The target is cytidine deaminase from an Acidobacteriota bacterium.

Target sequence: MSNVPLLELKKLIARAYAPYSDFKVAVIIRDRNGKVANGVNVENASYGLTSCAERNAVFSFVANGLEKPAELFLYTETEAFTAPCGACRQVLMEFDPNLPIVMINRDGEEKRVGIRELVPMPFGPEDLDDAK

Starting nanobody, numbered sequentially along the chain: QVQLQESGGGLVQAGGSLRLSCAASGSIISKYNVGWYRQAPGKLRELVAAIFSDGRTIYADSVKGRFTISRDNAKNTVYLQMNSLKAEDTAVYYCNASRMIGGYVVFYWGQGTQVTVSS

In silico complex, binder last:
């Protein structure tokens, strides 16, 4: 039975502030004690001031005194899975370079990756043949 | 501890209707986000419909216009009205209640009820 807080993510994503892109993201981080913190993206007309859901969740995680993150759930209402962007990946690596990332699409399908797997790598021949 | 009991499943002809019930005990169901999920043999469990604690509802594209989720607070029960049933709707249907409380997400699952749609 999946441990993903899907209904909570679907409820949370409605709070995202994305009037410029209409691309909403919701994140829940669970610590090793089961405590959670959450975040949604908050856009700004000056896109350099836009704050991603992952970063906002980390801020909440720290501010609420949670320790030792165990899983990060990243939800988008898209068919494709959405990975953290490079800046947000760097913020997450500061916390735990081995943090499991569970990406969830609009249908509730899951893709579990480690944060290291999210770096686009220069291609080798076998990577080119297996890219999907 | 919340306990969920599904009922209302059965065998029905294509085009027919069924109403599933998810009766809750041990807590007030309106405090929870409640979802109906289904799982056909060999397939992953999928969310069909949900009603949030604030009353908002969502539906999977495959059931929009045919299924309606509702909540009766006096009976502490969430319903799934299923109309215009198709063979593709054949599955075990599960009720799930979840909420964030005290900084935790808690989940409760029912044991499921079989819906079989014959053509």
């Amino acid at each position: 039975m999946s441990n993903v807080p899907l209904l909570e993510l679907k409820k949370l994503i409605a709070r995202a502030y994305a009037p410029y892109s209409d691309f909403k993201v919701a994140v829940i981080i669970r610590d090793r004690n089961g405590k959670v913190a959450n975040g949604v993206n908050v856009e700004n007309a000056s896109y350099g001031l836009t704050s991603c859901a992952e970063r906002n969740a980390v801020f909440s995680f720290v501010a609420n005194g949670l320790e030792k993150p165990a899983e990060l759930f990243l939800y988008t209402e898209t068919e494709a899975f959405t990975a953290p962007c490079g800046a947000c990946r760097q913020v997450l690596m500061e916390f735990d370079p081995n943090l499991p990332i569970v990406m969830i699409n609009r249908d509730g399908e899951e893709k579990r990756v480690g944060i290291r797997e999210l770096v686009p790598m220069p291609f080798g021949p076998e990577d080119l043949d297996d890219a999907k | 501890q919340v306990q969920l009991q599904e009922s209302g499943g059965g065998l029905v002809q294509a085009g027919g209707s069924l109403r599933l019930s998810c009766a809750a005990s041990g807590s007030i169901i309106s405090k929870y986000n409640v979802g109906w999920y289904r799982q056909a043999p060999g397939k992953l469990r999928e969310l069909v419909a949900a009603i949030f604690s604030d009353g908002r509802t969502i539906y999977a594209d495959s059931v929009k216009g045919r299924f309606t989720i509702s909540r009766d607070n006096a009976k502490n029960t969430v319903y799934l009205q299923m109309n215009s049933l198709k063979a593709e709707d054949t599955a075990v249907y599960y009720c799930n209640a979840s909420r964030m409380i005290g900084g935790y997400v808690v989940f409760y699952w029912g044991q499921g009820t079989q819906v079989t749609v014959s053509s």

All structures and binding effects here are computed rather than measured, and may be mistaken.

The first step is N33S. In the binder's CDR1, Asn33 rests against target Leu7 and forms a hydrogen bond with target Glu8. Against the starting design, the N33S variant loses heavily on predicted affinity. It yields no reliable model of the complex. Serine can also donate a hydrogen bond, but it is probably too short to reach Glu8 while covering Leu7. Asn33 stays.

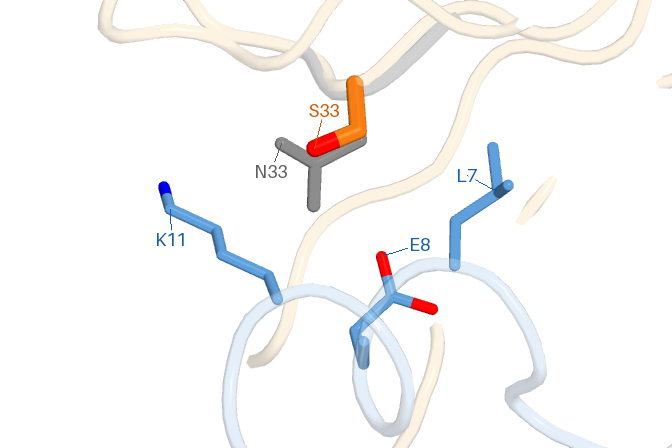
N33S overlaid on the earlier pose, with the old side chain gray, the new one orange, and target Leu7, Glu8 and Lys11 blue. These views use one predicted model apiece and draw its polar contacts as dashes; the text counts only contacts that most of the models share.

Step 2 is N33W/D54Q/G103Y. Besides Asn33, it replaces CDR2 Asp54, which grazes target Lys11, and CDR3 Gly103, whose backbone hydrogen bonds to that of target Val36. The combination is predicted to strongly disfavor complex formation. The binder cannot be placed with confidence. Two new aromatic rings may crowd the interface, but the three effects cannot be separated, and all three substitutions are discarded.

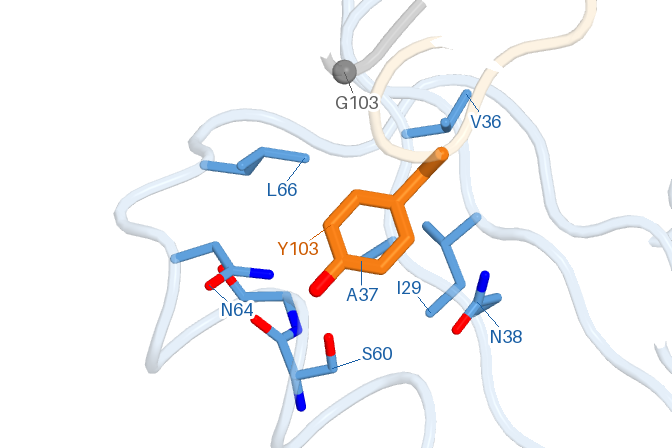
G103Y overlaid on the earlier pose, near target Val36, Asn38, Phe61 and Asn64.

Step 3 is G35M/M100W/Y104H. Binder Gly35 lies just within reach of target Leu7. In CDR3, Met100 contacts target Val36, and Tyr104 lies against target Gly34 and Lys35. There is reason to expect that these substitutions make binding much weaker. No dependable structure shows why, although the added bulk at binder position 35 or 100 could be responsible. The starting design stands.

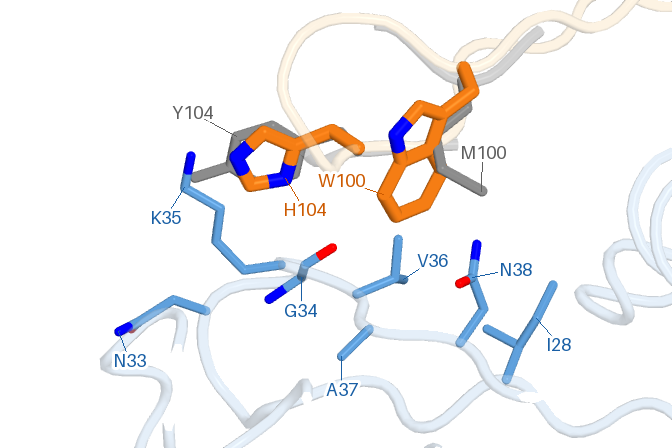
Y104H and M100W overlaid on the earlier pose, beside target Ile28 and the stretch from Asn33 to Asn38.

Step 4, V105I, changes a CDR3 valine that sits among target Pro5, Glu8 and Val36. Against the best design so far, the V105I variant wins on predicted affinity. Ile105 keeps those contacts and also reaches target Ile28. Isoleucine is branched like valine but one carbon larger, so it probably fills spare hydrophobic space between the target's helix and strands without disturbing the loop. Ile105 is carried forward.

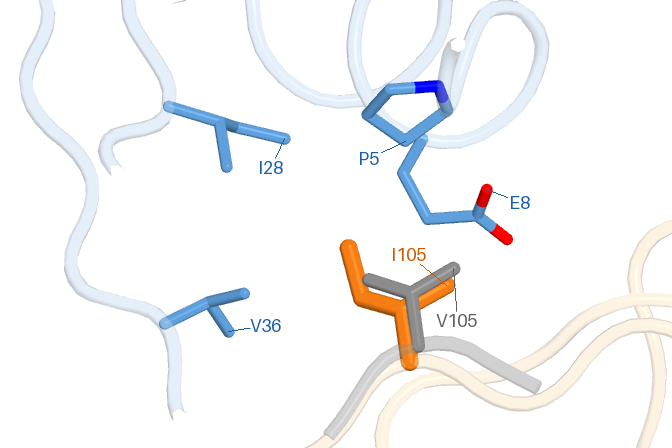
V105I among target Pro5, Glu8, Ile28 and Val36.

Step 5 makes D54Q alone, at the CDR2 aspartate that only brushes target Lys11. In the prediction, D54Q strongly disfavors complex formation. No convincing bound arrangement emerges, and so slight a contact does not explain so large a loss. The negative charge may attract Lys11 from a distance, or aspartate may support the CDR2 turn. This substitution might also have been enough to spoil step 2. Asp54 is retained.

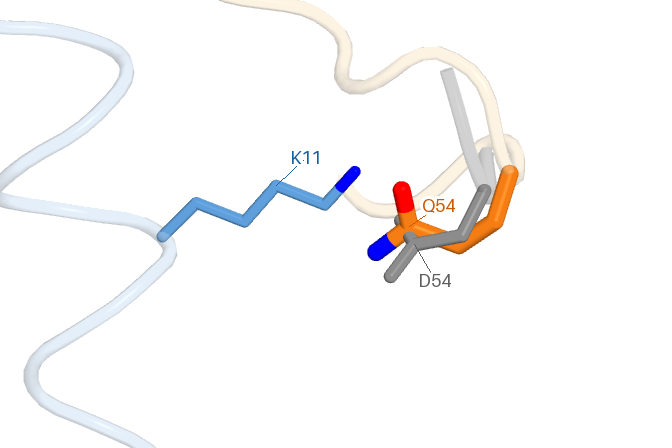
D54Q overlaid on the earlier pose, beside target Lys11.

Step 6 is S53N, at the neighboring CDR2 serine, which hydrogen bonds to target Lys11. Binding is expected to be neither appreciably stronger nor weaker. Asn53 makes the same bond, which suggests that either small polar side chain can offer the lysine an oxygen. The best design so far keeps Ser53.

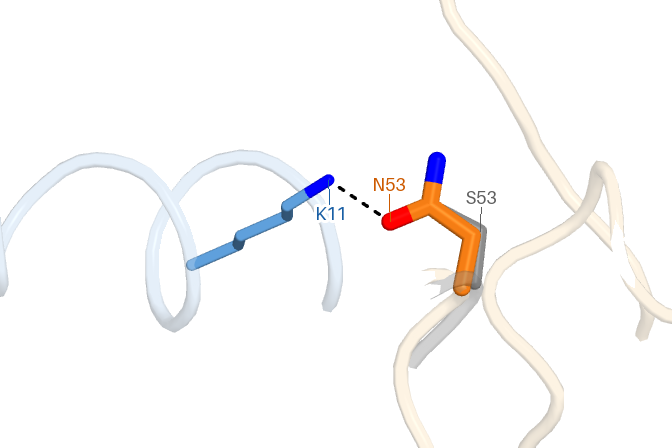
S53N beside target Lys11.

Step 7 is V34W/S53Y/Y104W. Binder Val34 has only marginal contact with target Leu7, Ser53 bonds to target Lys11, and Tyr104 covers target Gly34 and Lys35. Against the best design so far, this variant loses by a wide margin on computed affinity. Its position on the target is uncertain. All three side chains grow, and a tryptophan at binder position 34 could disturb the nanobody's own core, but no single substitution can be blamed. None is kept.

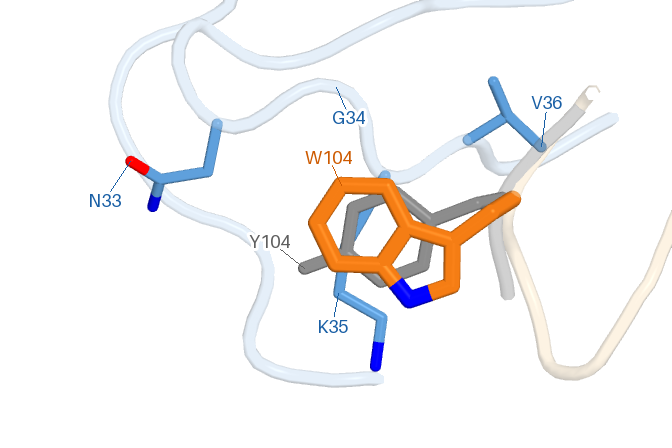
Y104W beside target Asn33, Gly34, Lys35 and Val36.

Step 8, M100Y, replaces the CDR3 methionine that leans on target Val36. According to the prediction, M100Y favors complex formation. Tyr100 still touches Val36, now also lies against target Glu8, and hydrogen bonds to target Asn38. Elsewhere, binder Ala50 gains contact with target Leu7, and binder Phe107 with target Asn3. A rigid ring with a polar tip seems to suit this patch, where nonpolar surface borders an amide. Tyr100 joins Ile105 in the best design so far.

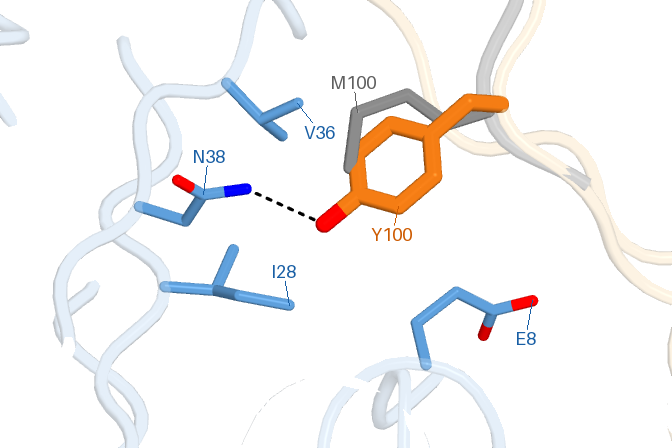
M100Y among target Glu8, Ile28, Val36 and Asn38.

Step 9, Y100R, exchanges that tyrosine, with its contacts to target Glu8, Val36 and Asn38, for arginine. There is reason to expect that Y100R makes binding far weaker. The variant has no trustworthy modelled complex. Although arginine could in principle pair with Glu8, a flexible, charged chain is probably a poor replacement for either tyrosine or methionine against Val36. Tyr100 remains.

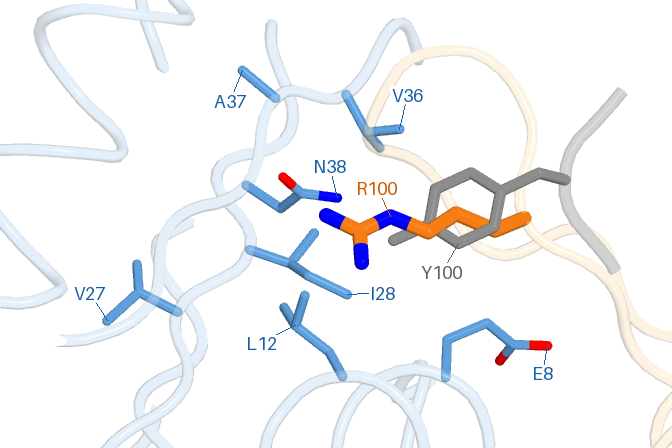
Y100R overlaid on the earlier pose, near target Glu8, Ile28, Val36 and Asn38.

Step 10 is N33G/S98R/F107L. Binder Asn33 and Ser98 both hydrogen bond to target Glu8, Asn33 also touches target Leu7, and CDR3 Phe107 covers target Asn3, Val4 and Pro5. The variant falls far behind the best design so far on predicted affinity. No bound orientation is well supported. A plausible cause is the replacement of both small hydrogen bond partners of Glu8, though the step does not isolate it. The set is dropped.

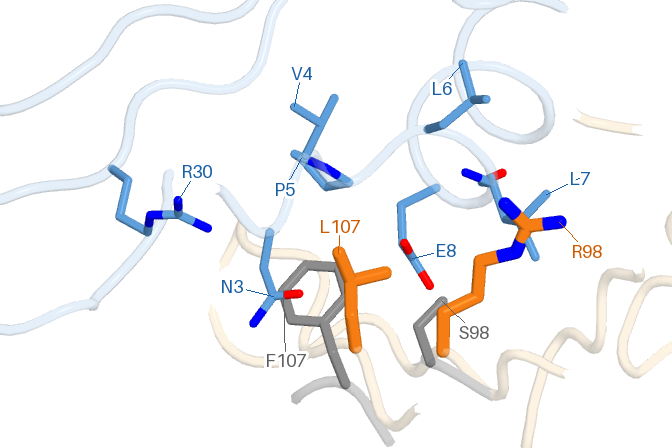
F107L and S98R overlaid on the earlier pose, with target Asn3 through Glu8 and Arg30.

Step 11 is G103K, at the CDR3 glycine that pairs with the backbone of target Val36. G103K is computed to disfavor complex formation severely. The prediction cannot settle on a placement for the binder. Backbone pairing brings the chains close together, so a long, positively charged side chain may be hard to accommodate here. Lysine is not adopted.

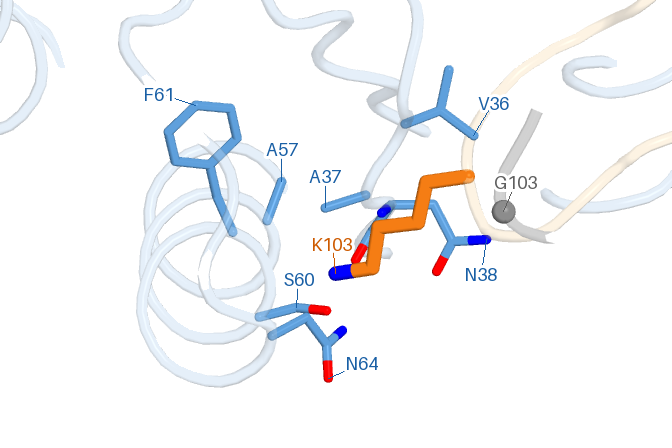
G103K overlaid on the earlier pose, near target Val36, Ala37, Ser60 and Asn64.

Step 12 is I58E/G103S/F107L. In CDR2, Ile58 lies against target Lys10. In CDR3, Gly103 pairs with target Val36, and Phe107 covers target Asn3 through Pro5. There is reason to expect that together these substitutions make binding stronger. Glu58 forms a salt bridge with Lys10, Ser103 keeps the backbone bond and adds contact with target Lys35, and Leu107 touches only Asn3.

The binder's framework also gains contacts: Leu44 meets target Glu109, Arg45 forms a salt bridge with target Glu110, and Leu47 makes a backbone hydrogen bond with target Asp107. Binder Ser53 loses its bond to target Lys11. Pairing a carboxylate with Lys10 is an attractive explanation, but the gain cannot be assigned to any one substitution. All three are carried forward.

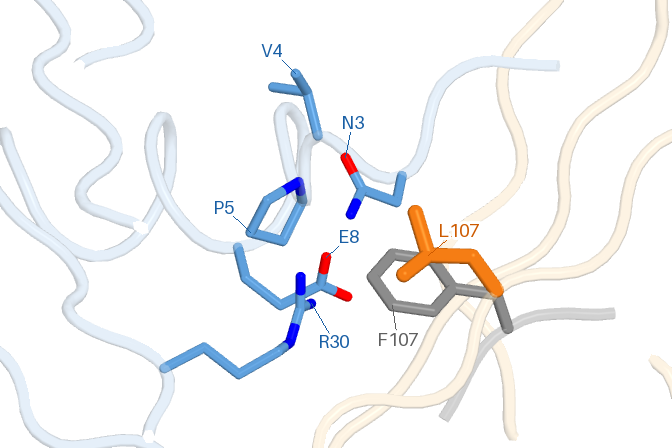
F107L with target Asn3, Val4, Pro5, Glu8 and Arg30.

Step 13, Y104Q, replaces the CDR3 ring that lies over target Gly34 and Lys35. Against the best design so far, the Y104Q variant roughly ties on predicted affinity. Gln104 preserves both contacts and adds a hydrogen bond to the backbone of target Asn33, while binder Tyr100 loses contact with target Val36. The changes may offset one another, and a ring appears unnecessary at position 104. Without a gain, Tyr104 stays.

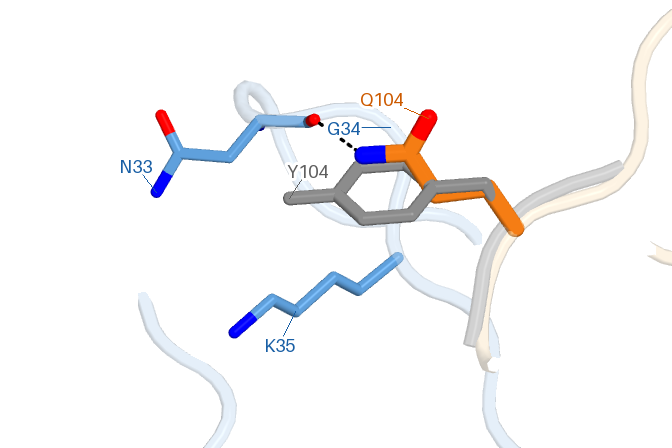
Y104Q beside target Asn33, Gly34 and Lys35.

Step 14 is N33M, at the binder asparagine that touches target Leu7 and bonds to target Glu8. N33M is predicted to greatly disfavor complex formation. It gives no credible bound structure. Methionine could suit the leucine, but it cannot donate a hydrogen bond to the glutamate. Taken with N33S, this suggests that the position needs both the reach and the polarity of asparagine, which is retained.

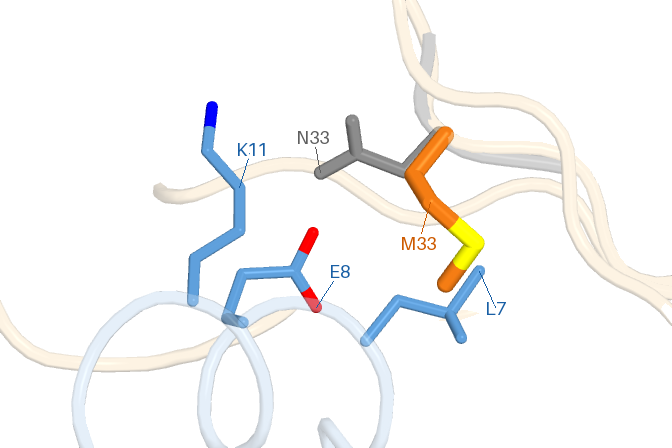
N33M overlaid on the earlier pose, beside target Leu7, Glu8 and Lys11.

Step 15, S103D, changes the CDR3 serine that touches target Lys35 and pairs with the backbone of target Val36. The expectation is that S103D leaves binding about as strong as before. Asp103 keeps both interactions, while the salt bridge between binder Arg45 and target Glu110 disappears. A short acidic side chain apparently fits, although it forms no salt bridge with Lys35. Ser103 is kept.

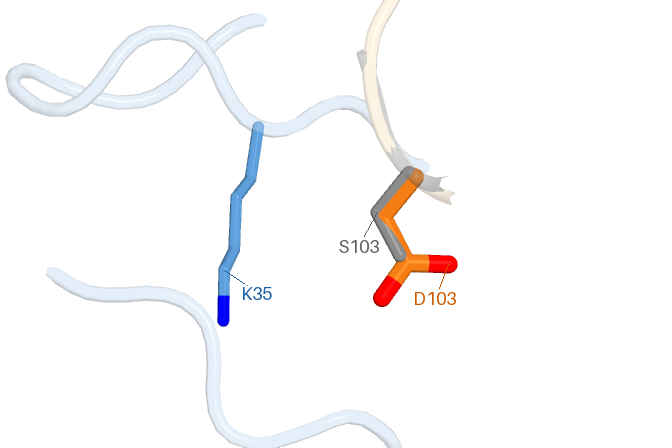
S103D beside target Lys35.

The best design overall comes from step 12 and carries I58E/M100Y/G103S/V105I/F107L. Its interface is modelled with confidence, and it is predicted to bind far better than the starting nanobody.

Final sequence: QVQLQESGGGLVQAGGSLRLSCAASGSIISKYNVGWYRQAPGKLRELVAAIFSDGRTEYADSVKGRFTISRDNAKNTVYLQMNSLKAEDTAVYYCNASRYIGSYIVLYWGQGTQVTVSS

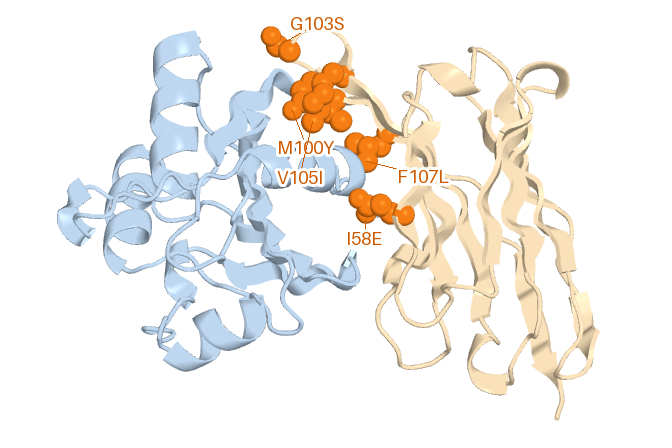
The final complex, with the target pale blue, the binder pale orange, and side chains that differ from the start as orange spheres.

Against this target, the predictions favor a binder that grips the N-terminal helix and lays CDR3 along the strand containing target Val36. On the helix, target Glu8 takes hydrogen bonds from binder Asn33, Ser98 and the backbone of Arg99, while binder Leu47, Ala50 and Phe52 give target Leu7 nonpolar surroundings. Acidic residues appear to suit the helix's lysines: binder Asp54 near Lys11 and, on the evidence of a combined step only, Glu58 opposite Lys10.

In CDR3, the predictions favor isoleucine at 105, reaching target Ile28, and tyrosine at 100, against target Glu8 and Val36, although its hydrogen bond to target Asn38 is not evident in the final model. Binder position 103 is best kept small, as glycine, serine or aspartate, all of which preserve the backbone pairing. There is some freedom at binder position 53, which accepts asparagine, and at 104, which accepts glutamine. The changes to avoid, by these predictions, are replacing binder Asn33, exchanging Asp54 for glutamine, placing a long, positively charged side chain at 100 or 103, and adding bulk at several positions at once.